The target is 7,8-dihydroneopterin aldolase from Cyanophyceae.

Target sequence: MTSTTPDLDAIEISGIRCYGYTGYFPEEQVLGQWFEVDLTIWMDLSVTGSDDQLENTLNYADVVERVTNLLETSRFKTIEKLNAVVIEAVLAFDPVQKVHSRLVKVSPPIPRFEGSIAIAMTRTKGGPA

Starting antibody Fv, numbered sequentially along each chain: VH: EVKLEESGGGLVQPGGSMKLSCAASGFTFSDDLMNWVRQSPEKGLEWVAEILNKALNYAIYYAESVKERFTILRDDSKSSVYLQMNSLRAEDTGIYYCSRMYYVGGFVAGFGMPVWGAGTTVTVSS VL: DIQMTQSPTSLSASVGETVTITCRTSENRLYKLTWYQQKQGKSPQVLVYNAIKLKDGVPSRFSGSGSGTQYSLKINSLQPEDFGTYYCQHYNSKTITFGGGTKLEIK

Every structure and change in binding described here is computed, not measured.

Does VH A109S weaken the interaction with the target? No, predicted binding is essentially unaffected. In CDR-H3, VH Ala109 only grazes the target's Leu31, and serine only grazes its Pro109. The added hydroxyl finds no hydrogen-bond partner on the target, and the starting design remains the current lead.

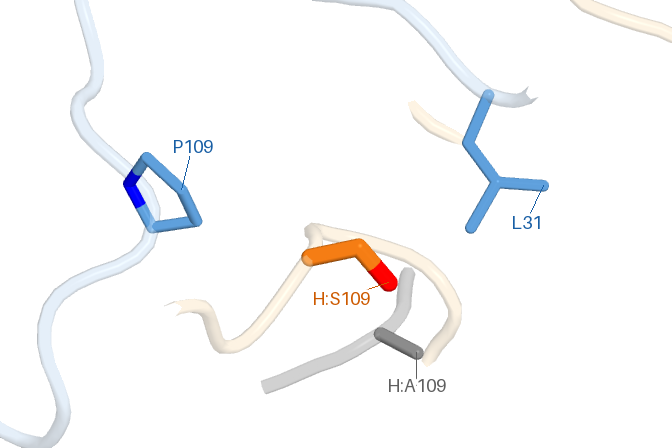
VH A109S near target Leu31 and Pro109, with the old side chain gray, the new one orange and target residues blue. These views use one predicted model apiece and draw its polar contacts as dashes; a bond that most other predictions lack is treated as absent in the text.

Does VH F111I do anything to binding? Not really, it is modelled as neutral and is not kept. The CDR-H3 phenylalanine rests against the target's Pro109, whereas isoleucine just brushes its Leu31. Another hydrophobic side chain can apparently stand in for the ring here.

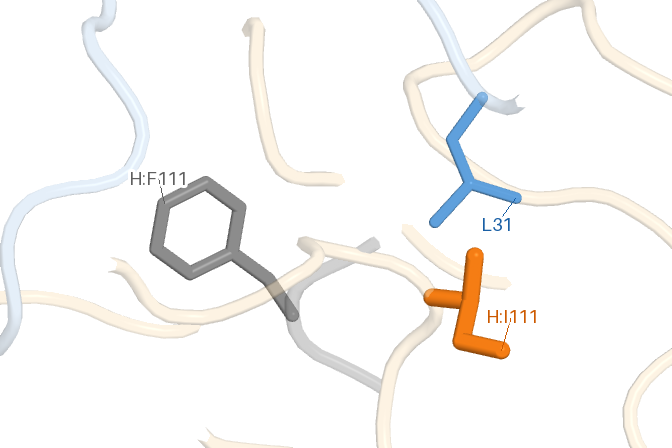
VH F111I beside target Leu31, with the old binder overlaid on the new pose.

Does binding survive VL N50K intact? No, it is predicted to weaken sharply, and the current lead stays. VL Asn50, in CDR-L2, lies against the target's Tyr19 and hydrogen-bonds to both that residue and the Gly32 backbone. Lysine yields no reliable model of the complex. A long, charged side chain probably cannot reproduce the close fit of a short amide.

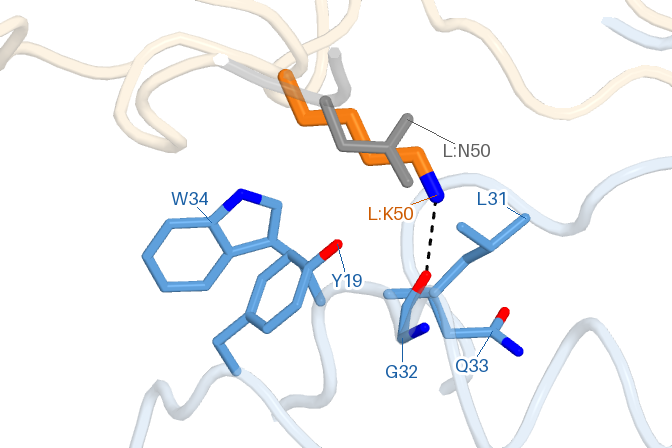
VL N50K with target Tyr19, Leu31, Gly32, Gln33 and Trp34.

Does VL R29P weaken the interaction? No, the predicted interaction tightens, and this candidate becomes the current lead. The CDR-L1 arginine forms a salt bridge with the target's Glu114, which proline gives up for a faint touch on target Ser107.

CDR-H3 shifts too. The backbone hydrogen bond to target Pro109 passes from VH Val108 to VH Ala109. VH Val108 settles against the target's Phe25 and Pro109, while VH Phe107 leaves its Glu28 and Pro109. The gain may come from this rearrangement, since proline's own contacts do not explain it.

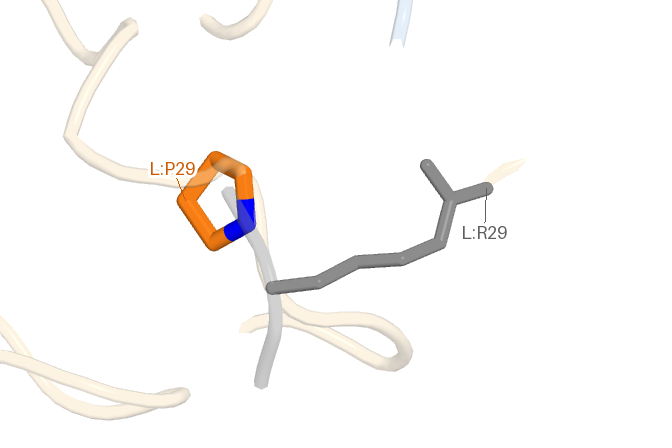
VL R29P with the old binder overlaid on the new pose and no target residue close enough to draw.

Does VL K32R have any effect on binding? Yes, it weakens it in the model, so it is set aside. VL Lys32, in CDR-L1, touches the target's Ser107 and hydrogen-bonds to the backbone of its Pro108 and Phe113. Arginine keeps the charge but trades the Pro108 bond for one to the target's Glu114 backbone. VH Ala109 also loses its bond to target Pro109, so the cost may lie in how the neighbouring loops settle.

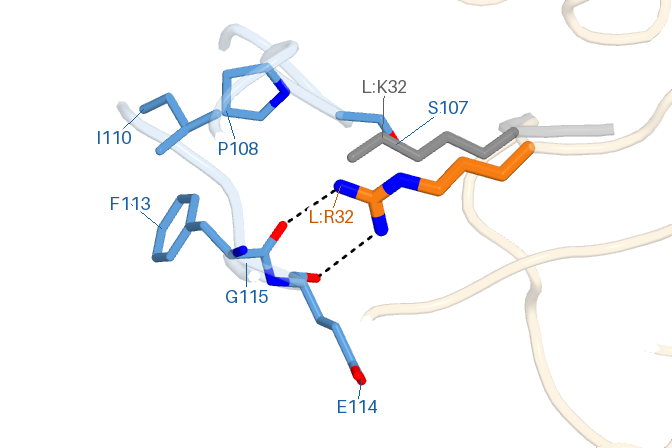
VL K32R with target Ser107, Pro108, Ile110, Phe113, Glu114 and Gly115.

Does binding hold up under VH A109I with VL P29R, K32R and N92G? Yes, and it is predicted to improve, making this candidate the current lead. VH Ile109 leans on the target's Glu27, replacing alanine's contacts with target Pro109 and Pro111. The restored VL Arg29 has no consistent partner, while VL Arg32 hydrogen-bonds to the backbone of target Phe113 and Gly115. In CDR-L3, VL Gly92 largely gives up asparagine's contact with target Glu114.

Elsewhere, VH Phe107 gains the target's Glu28, Pro109 and Ile110, and VL Glu27 no longer sits near the like-charged target Glu114. No single substitution can take the credit, but VL K32R, unfavorable alone, is evidently acceptable in this company.

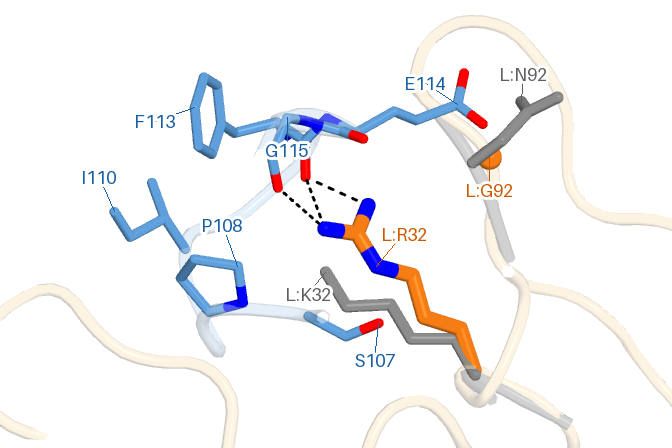
VL K32R and N92G with target Ser107, Pro108, Ile110, Phe113, Glu114 and Gly115.

Do VH E50Q and I109R with VL Y31R and Y91F loosen the interaction? Yes, predicted binding falls steeply, with no dependable pose, and none is kept. VH Glu50, in CDR-H2, gives up the charge behind its salt bridge to the target's Arg112, and VH Ile109 becomes charged. VL Tyr31 normally lies against target Arg17, Trp34 and Val106 and hydrogen-bonds to Arg17, which an arginine might repel. VL Tyr91, beside target Pro111 and Arg112, loses its hydroxyl. Any of these could contribute.

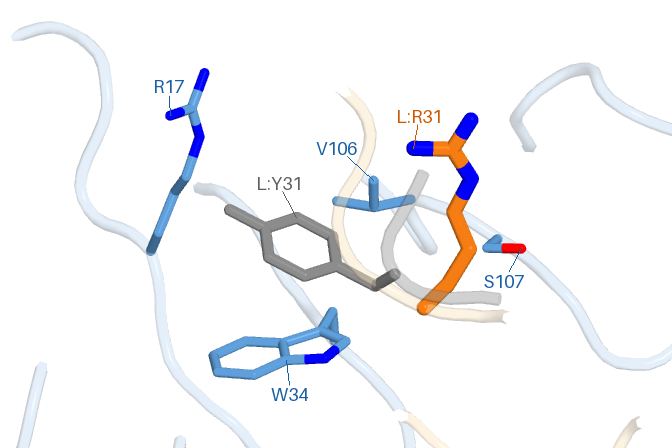
VL Y31R with target Arg17, Trp34, Val106 and Ser107.

Does VL I52F do anything to binding? Not really, the computed result is about the same, and isoleucine stays. Both side chains at this CDR-L2 position lie against the target's Tyr19 and Trp34. That aromatic patch seems content with either hydrophobic partner.

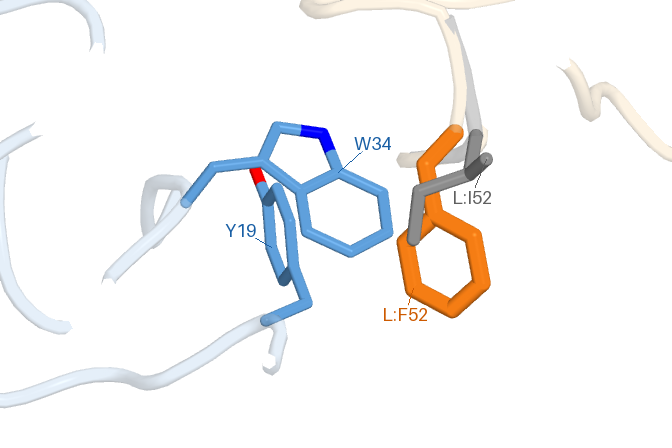
VL I52F with target Tyr19 and Trp34.

Does binding come through VH V108L intact? Yes, and the model has it improving, so leucine joins the current lead. Both residues make a backbone hydrogen bond with the target's Pro109 and nestle against its Pro109 and Pro111. The unchanged contacts do not explain the gain, though the longer leucine may cover the nonpolar proline rings more fully.

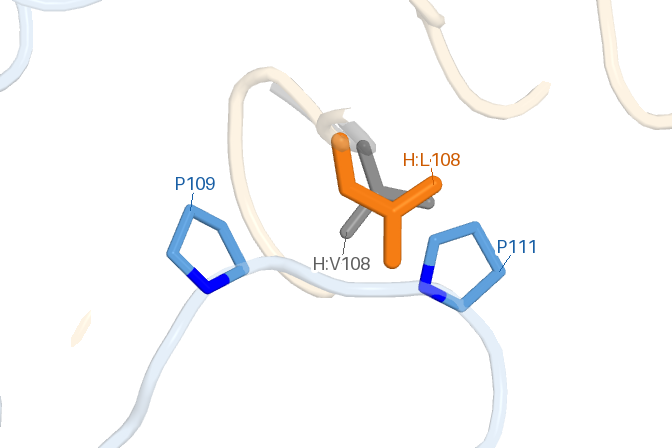
VH V108L with target Pro109 and Pro111.

Does VH F111Q weaken the interaction? Yes, by a large predicted margin, and it is dropped. Phenylalanine now sits against the target's Ser107 and Pro109, while glutamine holds no lasting contact. CDR-L1 suffers as well: VL Leu30 loses target Val106 and Ser107, and VL Arg29 loses the salt bridge to target Glu114 that it has regained in the current lead. Since isoleucine is tolerated in the starting design, the position probably needs hydrophobic character more than a ring.

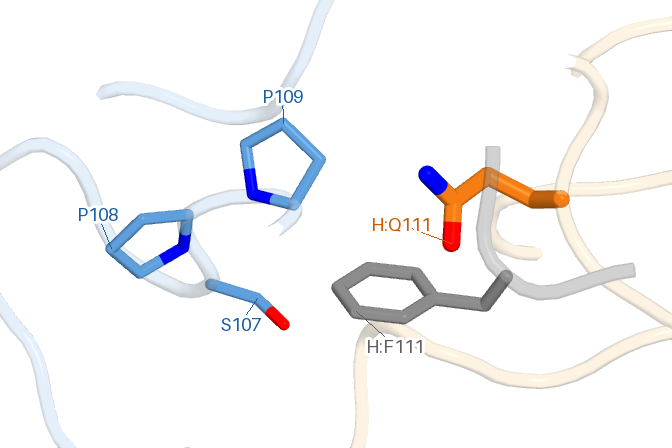
VH F111Q with target Ser107, Pro108 and Pro109.

Do VH Y103L and F111E with VL Y91T and I96T change binding? Yes, they weaken it greatly in the model, and the current lead stands. VH Leu103 keeps tyrosine's contact with the target's Pro111, but VH Glu111 abandons target Ser107 and Pro109 and merely skims Leu31. In CDR-L3, VL Thr91 loses tyrosine's hold on target Pro111 and Arg112, and VL Thr96 loses isoleucine's slight touch on Arg112. The blame cannot be divided, although another polar residue at VH 111 is a plausible contributor.

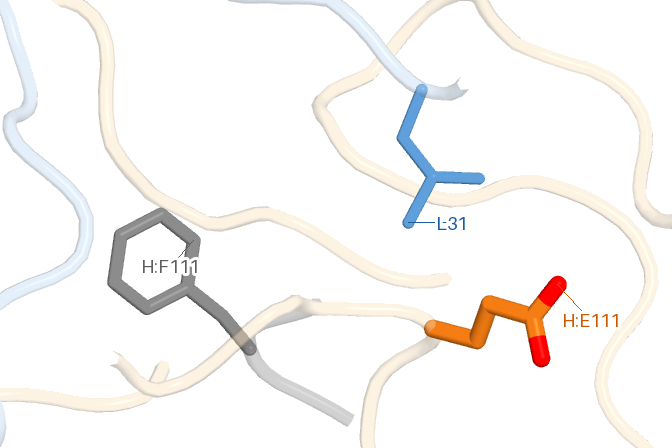
VH F111E beside target Leu31, with the old binder overlaid on the new pose.

Does binding survive VH E50D, L56V and G105R with VL L30I? Not intact: it is predicted to weaken, and the set is not adopted. VH Asp50 preserves the salt bridge to the target's Arg112, and VH Arg105 lies against target Phe25, which glycine hardly reaches. However, VH Val56 in CDR-H2 loses target Pro111, and VL Ile30 loses both target Val106 and a backbone hydrogen bond to Ser107. The two leucines may fit better than their beta-branched replacements, though neither is tested alone.

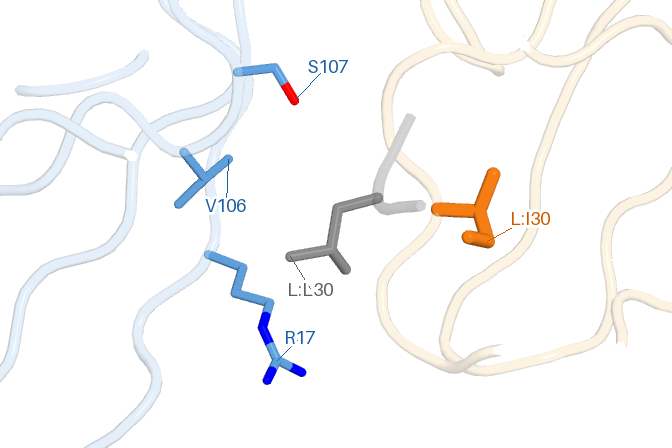
VL L30I with target Arg17, Val106 and Ser107.

Does VH G110L weaken the interaction? Yes, the predicted loss is large, so glycine stays. This CDR-H3 glycine only just reaches the target's Leu31, and leucine makes no stable contact. Meanwhile VH Phe107 loses target Ile110, and VL Lys53 loses target Leu31. The loop probably depends on glycine's small size or backbone freedom.

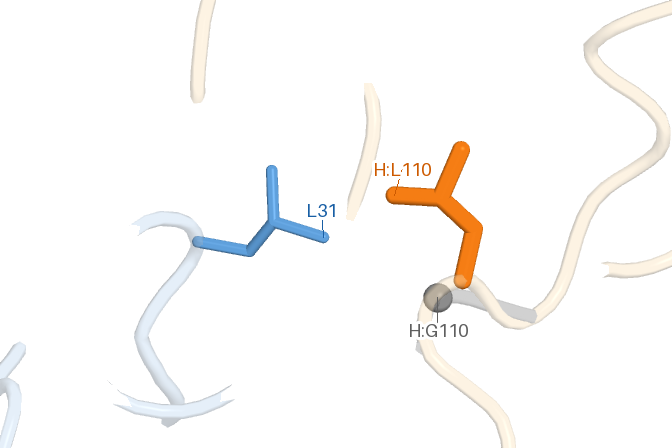
VH G110L with target Leu31.

Does VL S93Q do anything to binding? Not really, it is computed to be neutral, and serine is retained. Glutamine loses a hydrogen bond to the target's Glu114 and adds contact with its Arg112. Both residues bond to those two partners through their own CDR-L3 backbone, which may be why the side chain matters little.

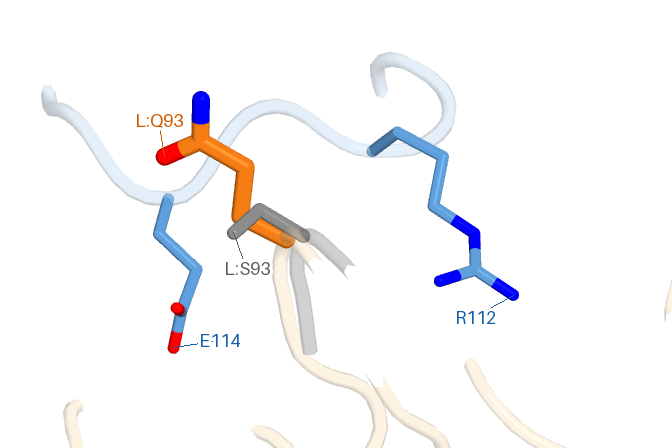
VL S93Q with target Arg112 and Glu114.

The best design overall carries VH V108L and A109I with VL K32R and N92G, and VL 29 is back to arginine. Its interface is confidently modelled, and it is predicted to bind far better than the start.

Final design: VH: EVKLEESGGGLVQPGGSMKLSCAASGFTFSDDLMNWVRQSPEKGLEWVAEILNKALNYAIYYAESVKERFTILRDDSKSSVYLQMNSLRAEDTGIYYCSRMYYVGGFLIGFGMPVWGAGTTVTVSS VL: DIQMTQSPTSLSASVGETVTITCRTSENRLYRLTWYQQKQGKSPQVLVYNAIKLKDGVPSRFSGSGSGTQYSLKINSLQPEDFGTYYCQHYGSKTITFGGGTKLEIK

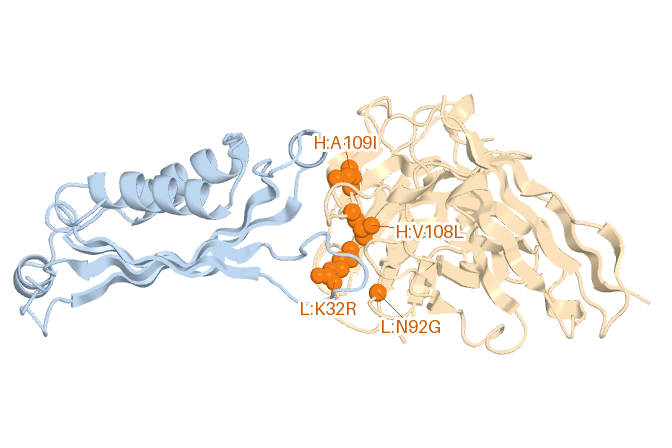
The whole final complex, with the target pale blue, the binder pale orange and side chains that differ from the start as orange spheres.

For this target, the predictions favor hydrophobic cover over its Pro109 and Pro111, from VH Phe107, Leu108 and Phe111, helped by VH Leu33, Leu56 and Tyr103. The rest of that target loop takes polar partners: an acid at VH 50 for Arg112, VL Arg29 for Glu114, and hydrogen bonds from VL Arg32, Tyr91 and the CDR-L3 backbone. The target's Arg17, Tyr19 and Trp34 are met by aromatic VL Tyr31, the short amide of VL Asn50 and a hydrophobic residue at VL 52.

The predictions disfavor lysine at VL 50, polar residues at VH 111 and bulk in place of VH Gly110. Grouped substitutions also suggest caution with VH Leu56 and VL Leu30, Tyr31 and Tyr91. VL 93 appears more forgiving, VL 29 can do without its salt bridge, and the value of arginine at VL 32 depends on the residues that accompany it.